# A nanobody against the helical face of a ribonuclease P protein

The surface this nanobody covers is formed mainly by neighbouring helices, where charged and polar side chains surround a patch of nonpolar ones. It belongs to the ribonuclease P protein component from Rikenellaceae.

Target sequence: MTKVERLHTEGKKYYSYPYRLYVLDNTDGDADETVISVPKKIFKRAVKRNLVRRRTREALRHIKKECPDFAGKDILMVYTANEILEYGKIAECLSNALAKVAQGA

Starting nanobody: QVQLQESGGGLVQAGGSLRLSCAASGGSLFLYRMAWFRQAPGKAREFAAGISRLGYETDYEDSVKGRFTISRDNAKNTMYLQMNSLKPEDTAVYYCAATTETDLGELRYEDVKFYWGKGTQVTVSS

All structures and binding outcomes here are computed rather than measured. Residues are numbered sequentially along each chain, not by an antibody scheme. Each design makes replacements in the template, meaning the best design so far, and is compared with it.

## CDR2 and the loops that flank it

Design 1. Judge the variant with Leu54 to Ser in CDR2 and Thr100 to Leu in CDR3: does predicted binding drop?

Result: Yes, it drops, and the template stays. Binder Leu54 rests against target Ala91, Glu92 and Ser95. Serine adds a hydrogen bond to Glu92 but leaves the other residues, while binder Gly55 loses its backbone bond to Glu92. Leu100 keeps threonine's backbone bond to target Gln103. Lost packing is a plausible cause, though neither replacement is tested alone.

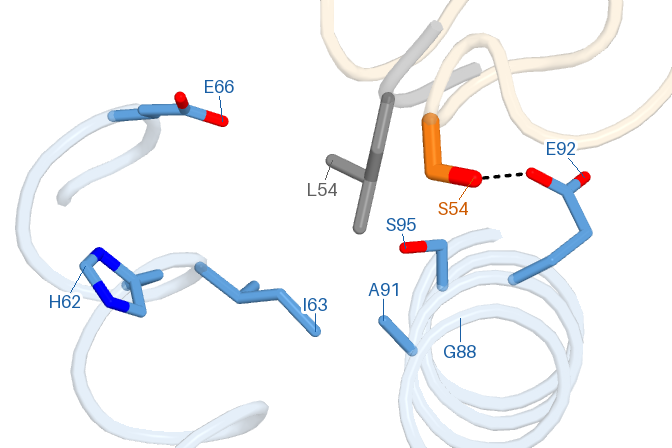
Leu54 to Ser near target Ala91, Glu92 and Ser95, with the old side chain gray, the new one orange and target residues blue. In every panel, a dashed line is a polar contact in that particular model; the discussion ignores those that don't recur across predictions.

Design 2. Suppose someone changes Ser52 to Thr in CDR2 and Thr102 to Asp in CDR3. Is that an upgrade for binding?

Result: No, a predicted downgrade. Thr52 preserves serine's hydrogen bond and packing with target Glu92. Binder position 102 trades contact with target Lys100 for Asn96, and binder Thr100 loses its backbone bond to target Gln103. Either the added methyl group or the shifted CDR3 contacts could be responsible.

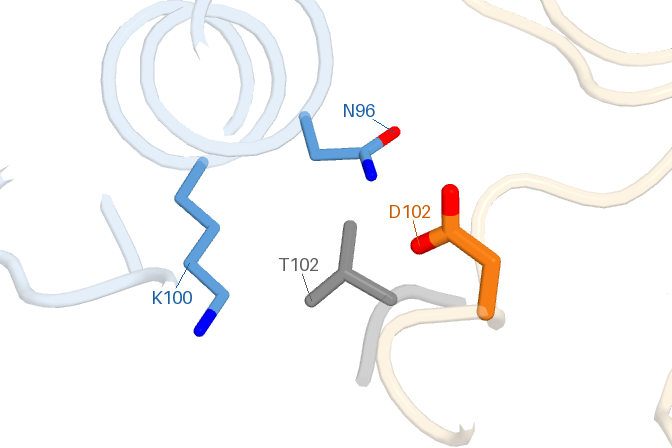
Thr102 to Asp beside target Asn96 and Lys100.

Design 3. True or false: Leu31 to Met in CDR1, with Leu54 to His, costs the nanobody some binding.

Result: True; much of the predicted binding is lost. In the template, Leu31 lies against target Ala99, further along the helix that Leu54 touches. The variant cannot be placed reliably, so its contacts are unknown. Flexible methionine or polar histidine may stand in poorly for leucine.

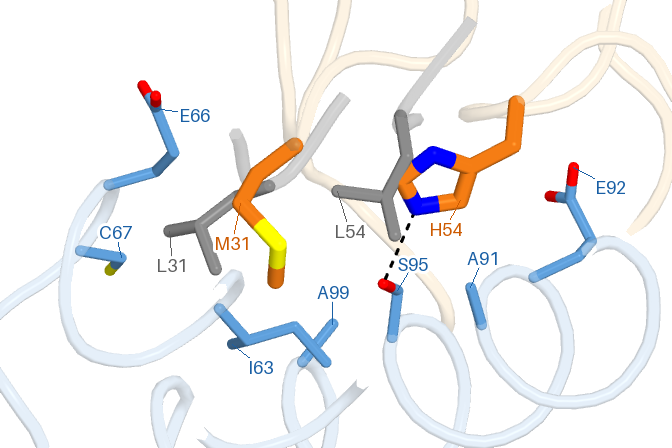
Leu31 to Met and Leu54 to His, with target Ala91, Glu92, Ser95 and Ala99.

Design 4. Is complex formation favoured or disfavoured by Gly55 to Pro in CDR2 and Asp103 to Leu in CDR3?

Result: Strongly disfavoured in the prediction, with no dependable bound structure. Binder Gly55 hydrogen-bonds through its backbone to target Glu92, and binder Asp103 forms a salt bridge with target Lys100. Proline lacks a backbone amide hydrogen and leucine lacks a charge, so both interactions are probably forfeited.

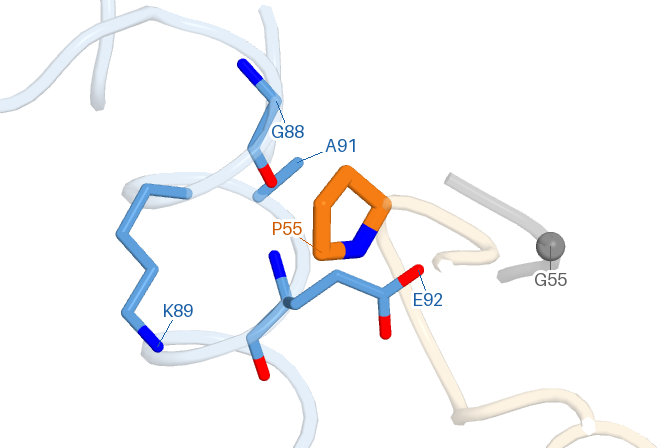
Gly55 to Pro, laid onto the earlier design's pose, near target Gly88, Lys89, Ala91 and Glu92.

Design 5. Would Leu54 to Arg and Glu57 to Ser, both in CDR2, leave the nanobody binding any differently from the template?

Result: Yes, it is predicted to bind far more weakly. Binder Glu57 pairs with target Lys89 in a salt bridge that serine cannot make, and arginine brings a charge to leucine's packing site. These explanations are inferences, since the variant's position on the target is uncertain.

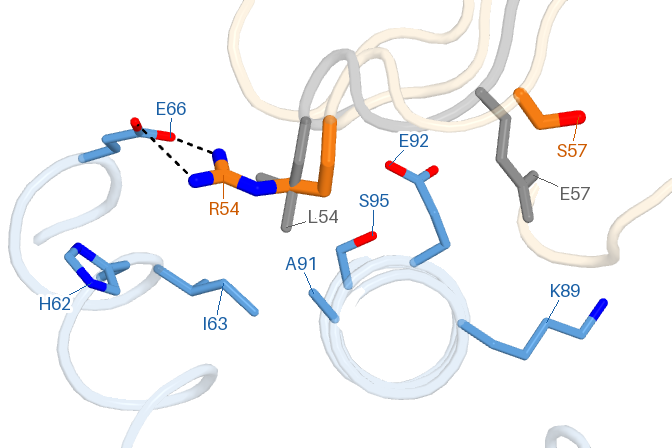
Leu54 to Arg and Glu57 to Ser, with target Lys89, Ala91, Glu92 and Ser95.

Design 6. Judge the CDR2 variant with Ser52 to Gly and Arg53 to His: does predicted binding drop?

Result: No, it climbs, and this design becomes the template. His53 retains arginine's backbone bond to target Glu92, packing against Ser95 and Asn96, and hydrogen bond to Asn96. Gly52 gives up serine's hydrogen bond and only grazes Glu92. Binder Leu54 shifts its packing from target Glu92 and Ser95 to His62, and binder Thr100 loses its bond to target Gln103. The contacts do not readily explain the gain; smaller side chains may let the loop settle more comfortably.

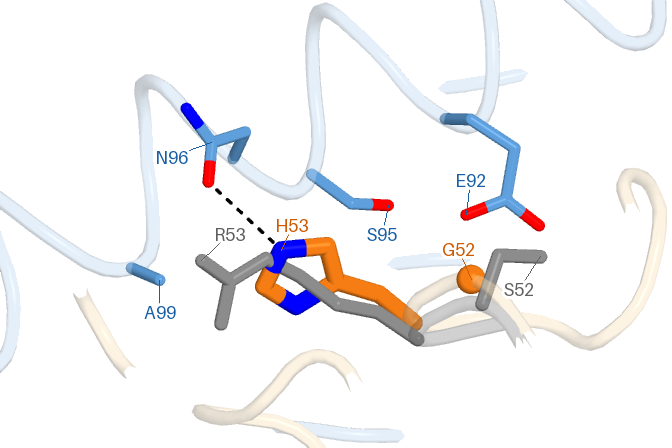
Ser52 to Gly and Arg53 to His, with target Glu92, Ser95, Asn96 and Ala99.

## Around target Glu92 and Asn96

Design 7. Suppose the new template receives Gly52 to Thr and Thr102 to Asp. Is that an upgrade for binding?

Result: No, a large predicted downgrade. Thr52 gains a hydrogen bond and packing with target Glu92, which binder Leu54 now also presses against, while binder Glu57 no longer does. Neither residue at 102 makes a lasting target contact. The new contacts do not account for the loss, but a branched side chain at 52 may strain the loop.

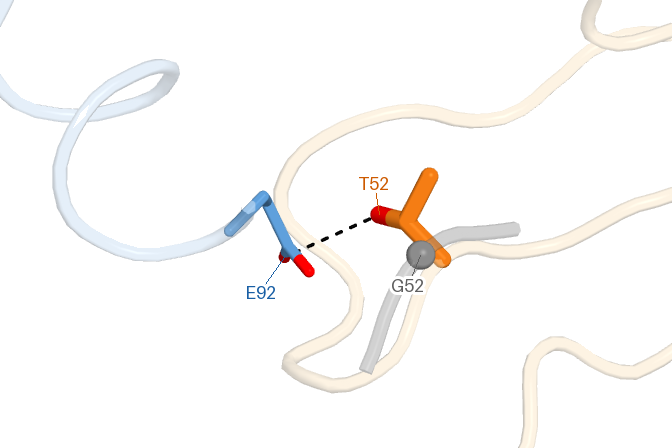
Gly52 to Thr beside target Glu92.

Design 8. True or false: Arg33 to Leu in CDR1, with Thr102 to Asp, costs the nanobody some binding.

Result: True, predicted binding falls. Binder Arg33 leans on target Asn96, which the shorter leucine scarcely reaches. Asp102 brushes the same asparagine, whereas threonine has no consistent partner. Losing arginine's reach or charge may be the cost.

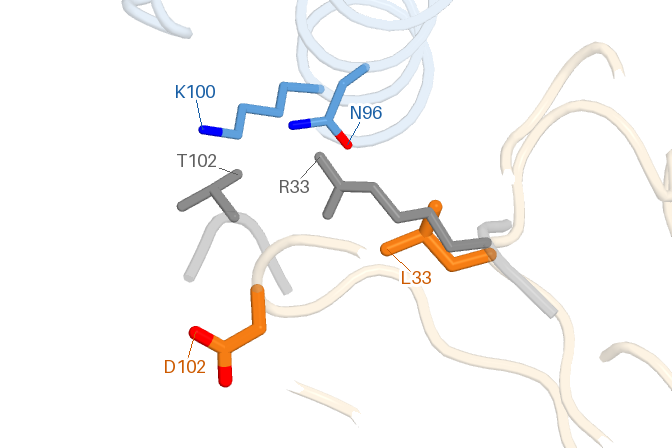
Arg33 to Leu and Thr102 to Asp, with target Asn96 and Lys100.

## CDR1 and the patch between the helices

Design 9. Is complex formation favoured or disfavoured by Phe30 to His in CDR1 and Gly52 to Val?

Result: Heavily disfavoured, as computed, and no trustworthy arrangement emerges. Binder Phe30 spans the helices, touching target Ile63, Glu66, Cys67 and Ser95. Histidine's polar ring may suit this partly nonpolar patch less well, while valine may crowd the space beside target Glu92 that glycine leaves open.

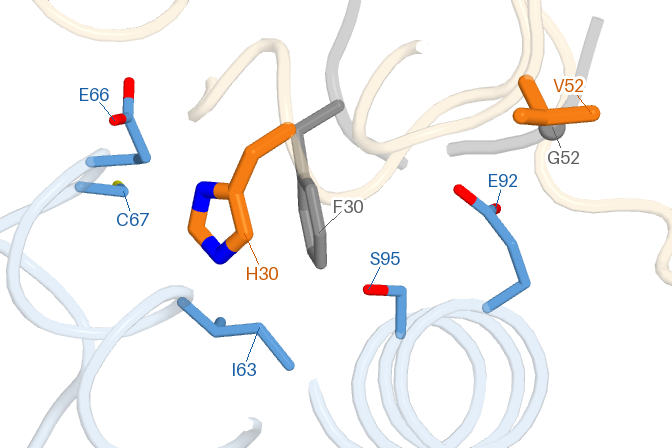
Phe30 to His and Gly52 to Val, with target Ile63, Cys67, Glu92 and Ser95.

Design 10. Would Phe30 to Pro and Leu54 to Phe leave the nanobody binding any differently from the template?

Result: Yes, far more weakly in the prediction. Of Phe30's target partners, proline keeps only Glu66. Phe54 holds on to target His62 and the Glu92 backbone bond, exchanging Glu66 and Ala91 for Ile63 and Ser95. Binder Glu57 also comes close to the like charge of Glu92. A ring arriving from CDR2 apparently does not make up for the one removed from CDR1.

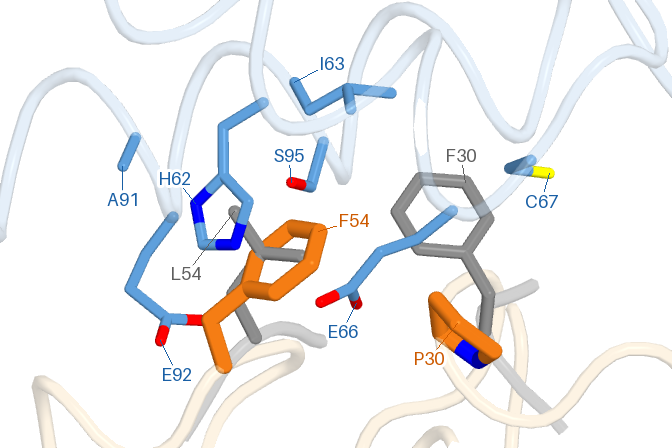
Phe30 to Pro and Leu54 to Phe, with target His62, Ile63, Glu66, Cys67 and Ser95.

## Along the target's C-terminal helix

Design 11. Judge the variant with His53 to Ser and Thr100 to Leu: does predicted binding drop?

Result: Yes, it drops sharply, leaving the variant's contacts unresolved. Binder His53 lies over target Ser95 and Asn96 and hydrogen-bonds to the latter; serine may be too short to do the same. Leucine also adds bulk where binder Thr100 meets target Gln103.

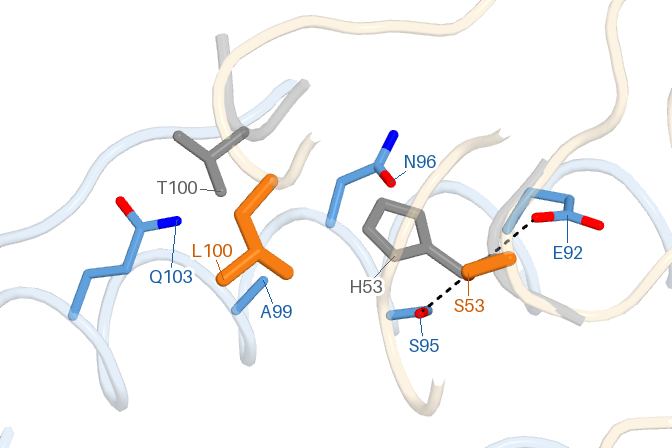
His53 to Ser and Thr100 to Leu, with target Ser95, Asn96 and Gln103.

Design 12. Suppose someone changes Leu31 to Ile and, in CDR2, Tyr56 to Arg. Is that an upgrade for binding?

Result: No, a steep predicted downgrade, without a reliable placement. Binder Tyr56 covers target His62, Tyr87, Gly88, Ala91 and Glu92 and hydrogen-bonds to His62. Arginine probably cannot reproduce that broad aromatic fit. Isoleucine's earlier branching might also disturb Leu31's contact with target Ala99 and Gln103.

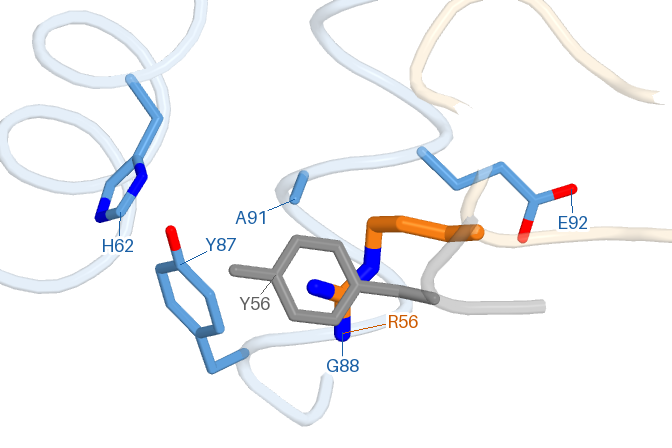
Tyr56 to Arg among target His62, Tyr87, Gly88, Ala91 and Glu92.

Design 13. True or false: His53 to Ser with Leu54 to Asn costs the nanobody some binding.

Result: True, and the predicted loss is large. The modelled complex is too uncertain to interpret. Serine would shrink the contact with target Ser95 and Asn96, while asparagine puts a polar amide where binder Leu54 fits against target His62, Glu66 and Ala91. Either could loosen CDR2.

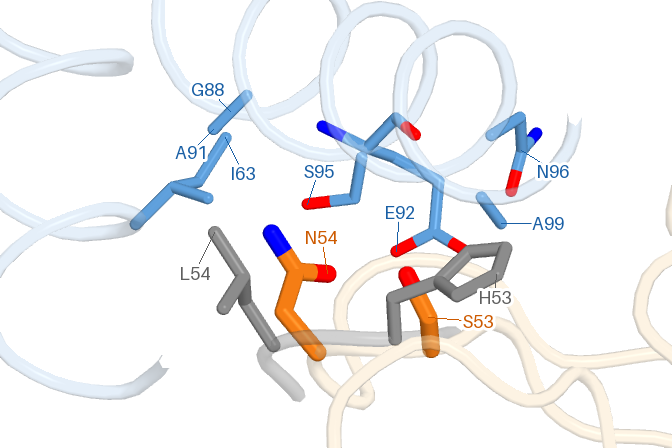
His53 to Ser and Leu54 to Asn, with target Ala91, Glu92, Ser95 and Asn96.

Design 14. Is complex formation favoured or disfavoured by Leu54 to Ile and Gly55 to Ser?

Result: It is predicted to be strongly disfavoured, with no clear binding geometry. Both template residues hydrogen-bond to target Glu92 through their backbones. Isoleucine branches next to the backbone and serine allows fewer conformations than glycine, so even these modest replacements may distort the loop.

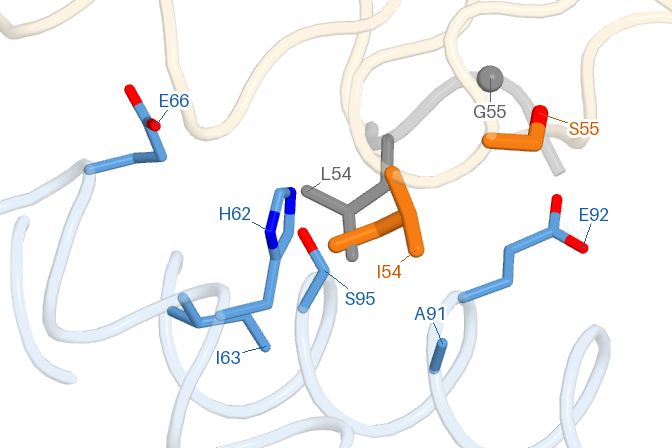
Leu54 to Ile and Gly55 to Ser, with target His62, Glu66, Ala91 and Glu92.

Design 15. Would His53 to Arg and Leu54 to Pro leave the nanobody binding any differently from the template?

Result: Yes, it is expected to bind far more weakly, and its new contacts cannot be assigned. Arginine at 53 makes much the same contacts as histidine in the starting nanobody, so suspicion falls on proline, which cannot donate a backbone hydrogen bond to target Glu92. Arginine may still contribute.

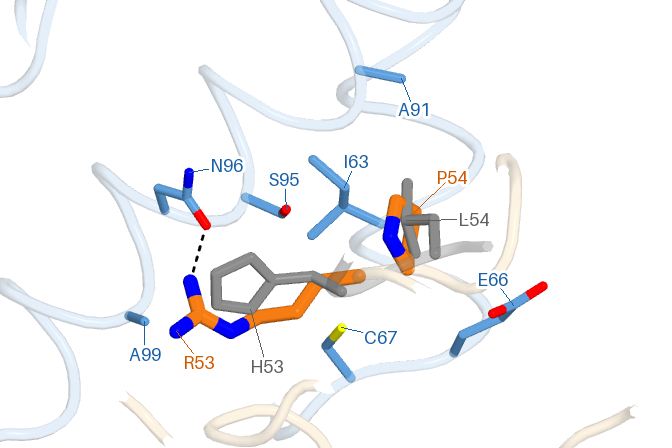
His53 to Arg and Leu54 to Pro, with target Glu66, Ala91, Ser95 and Asn96.

Design 16. Judge the variant with Leu29 to Ile in CDR1 and Thr102 to Asp: does predicted binding drop?

Result: No, it climbs, and both replacements are kept. Asp102 makes a backbone hydrogen bond to target Asn96 that threonine lacks. Binder position 29 has no persistent target contact before or after, though it could shape CDR1. Since Asp102 also appears in designs 2, 7 and 8, which all fare worse, neither replacement can take sole credit.

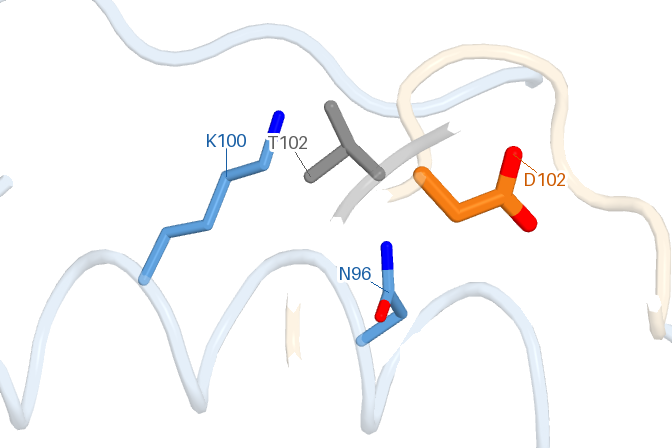
Thr102 to Asp near target Asn96 and Lys100.

## The whole interface

Design 16 is the best overall, carrying Leu29 to Ile, Ser52 to Gly, Arg53 to His and Thr102 to Asp. Its predicted binding is far better than the starting nanobody's, with moderate confidence in the modelled interface.

Final nanobody: QVQLQESGGGLVQAGGSLRLSCAASGGSIFLYRMAWFRQAPGKAREFAAGIGHLGYETDYEDSVKGRFTISRDNAKNTMYLQMNSLKPEDTAVYYCAATTEDDLGELRYEDVKFYWGKGTQVTVSS

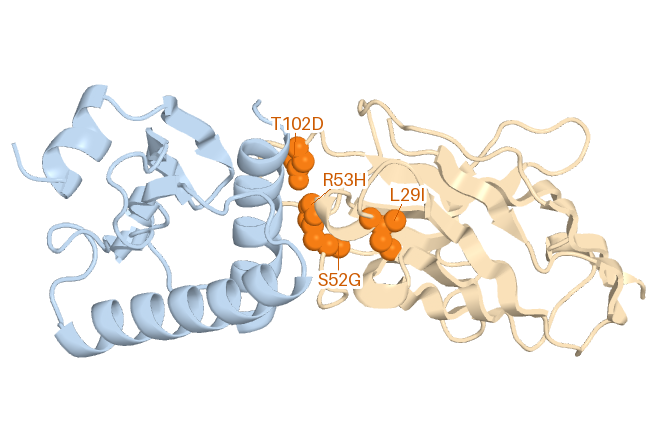
The final complex, with the target pale blue, the binder pale orange and side chains that differ from the start as orange spheres.

Because replacements come in pairs, preferences at single positions remain inferences. The predictions favour a CDR2 whose backbone, from 53 to 56, hydrogen-bonds to target Glu92. That loop does best with glycine at 52 and 55, histidine at 53 against target Ser95 and Asn96, and leucine at 54 and tyrosine at 56 against target His62 and Ala91.

Around it, they favour a nonpolar ring at binder position 30 over target Ile63 and Cys67, leucine at 31 beside target Ala99, and arginine retained at 33. Acidic side chains at 57 and 103 pair with target Lys89 and Lys100, respectively, and Asp102 is favoured in company with Ile29.

The predictions discourage branched side chains at 52, serine at 53, proline at 30, 54 or 55, removal of the aromatic rings or salt bridges, and every tested departure from Leu54. An added hydrogen bond does not ensure better predicted binding here; loop shape and packing appear to matter more.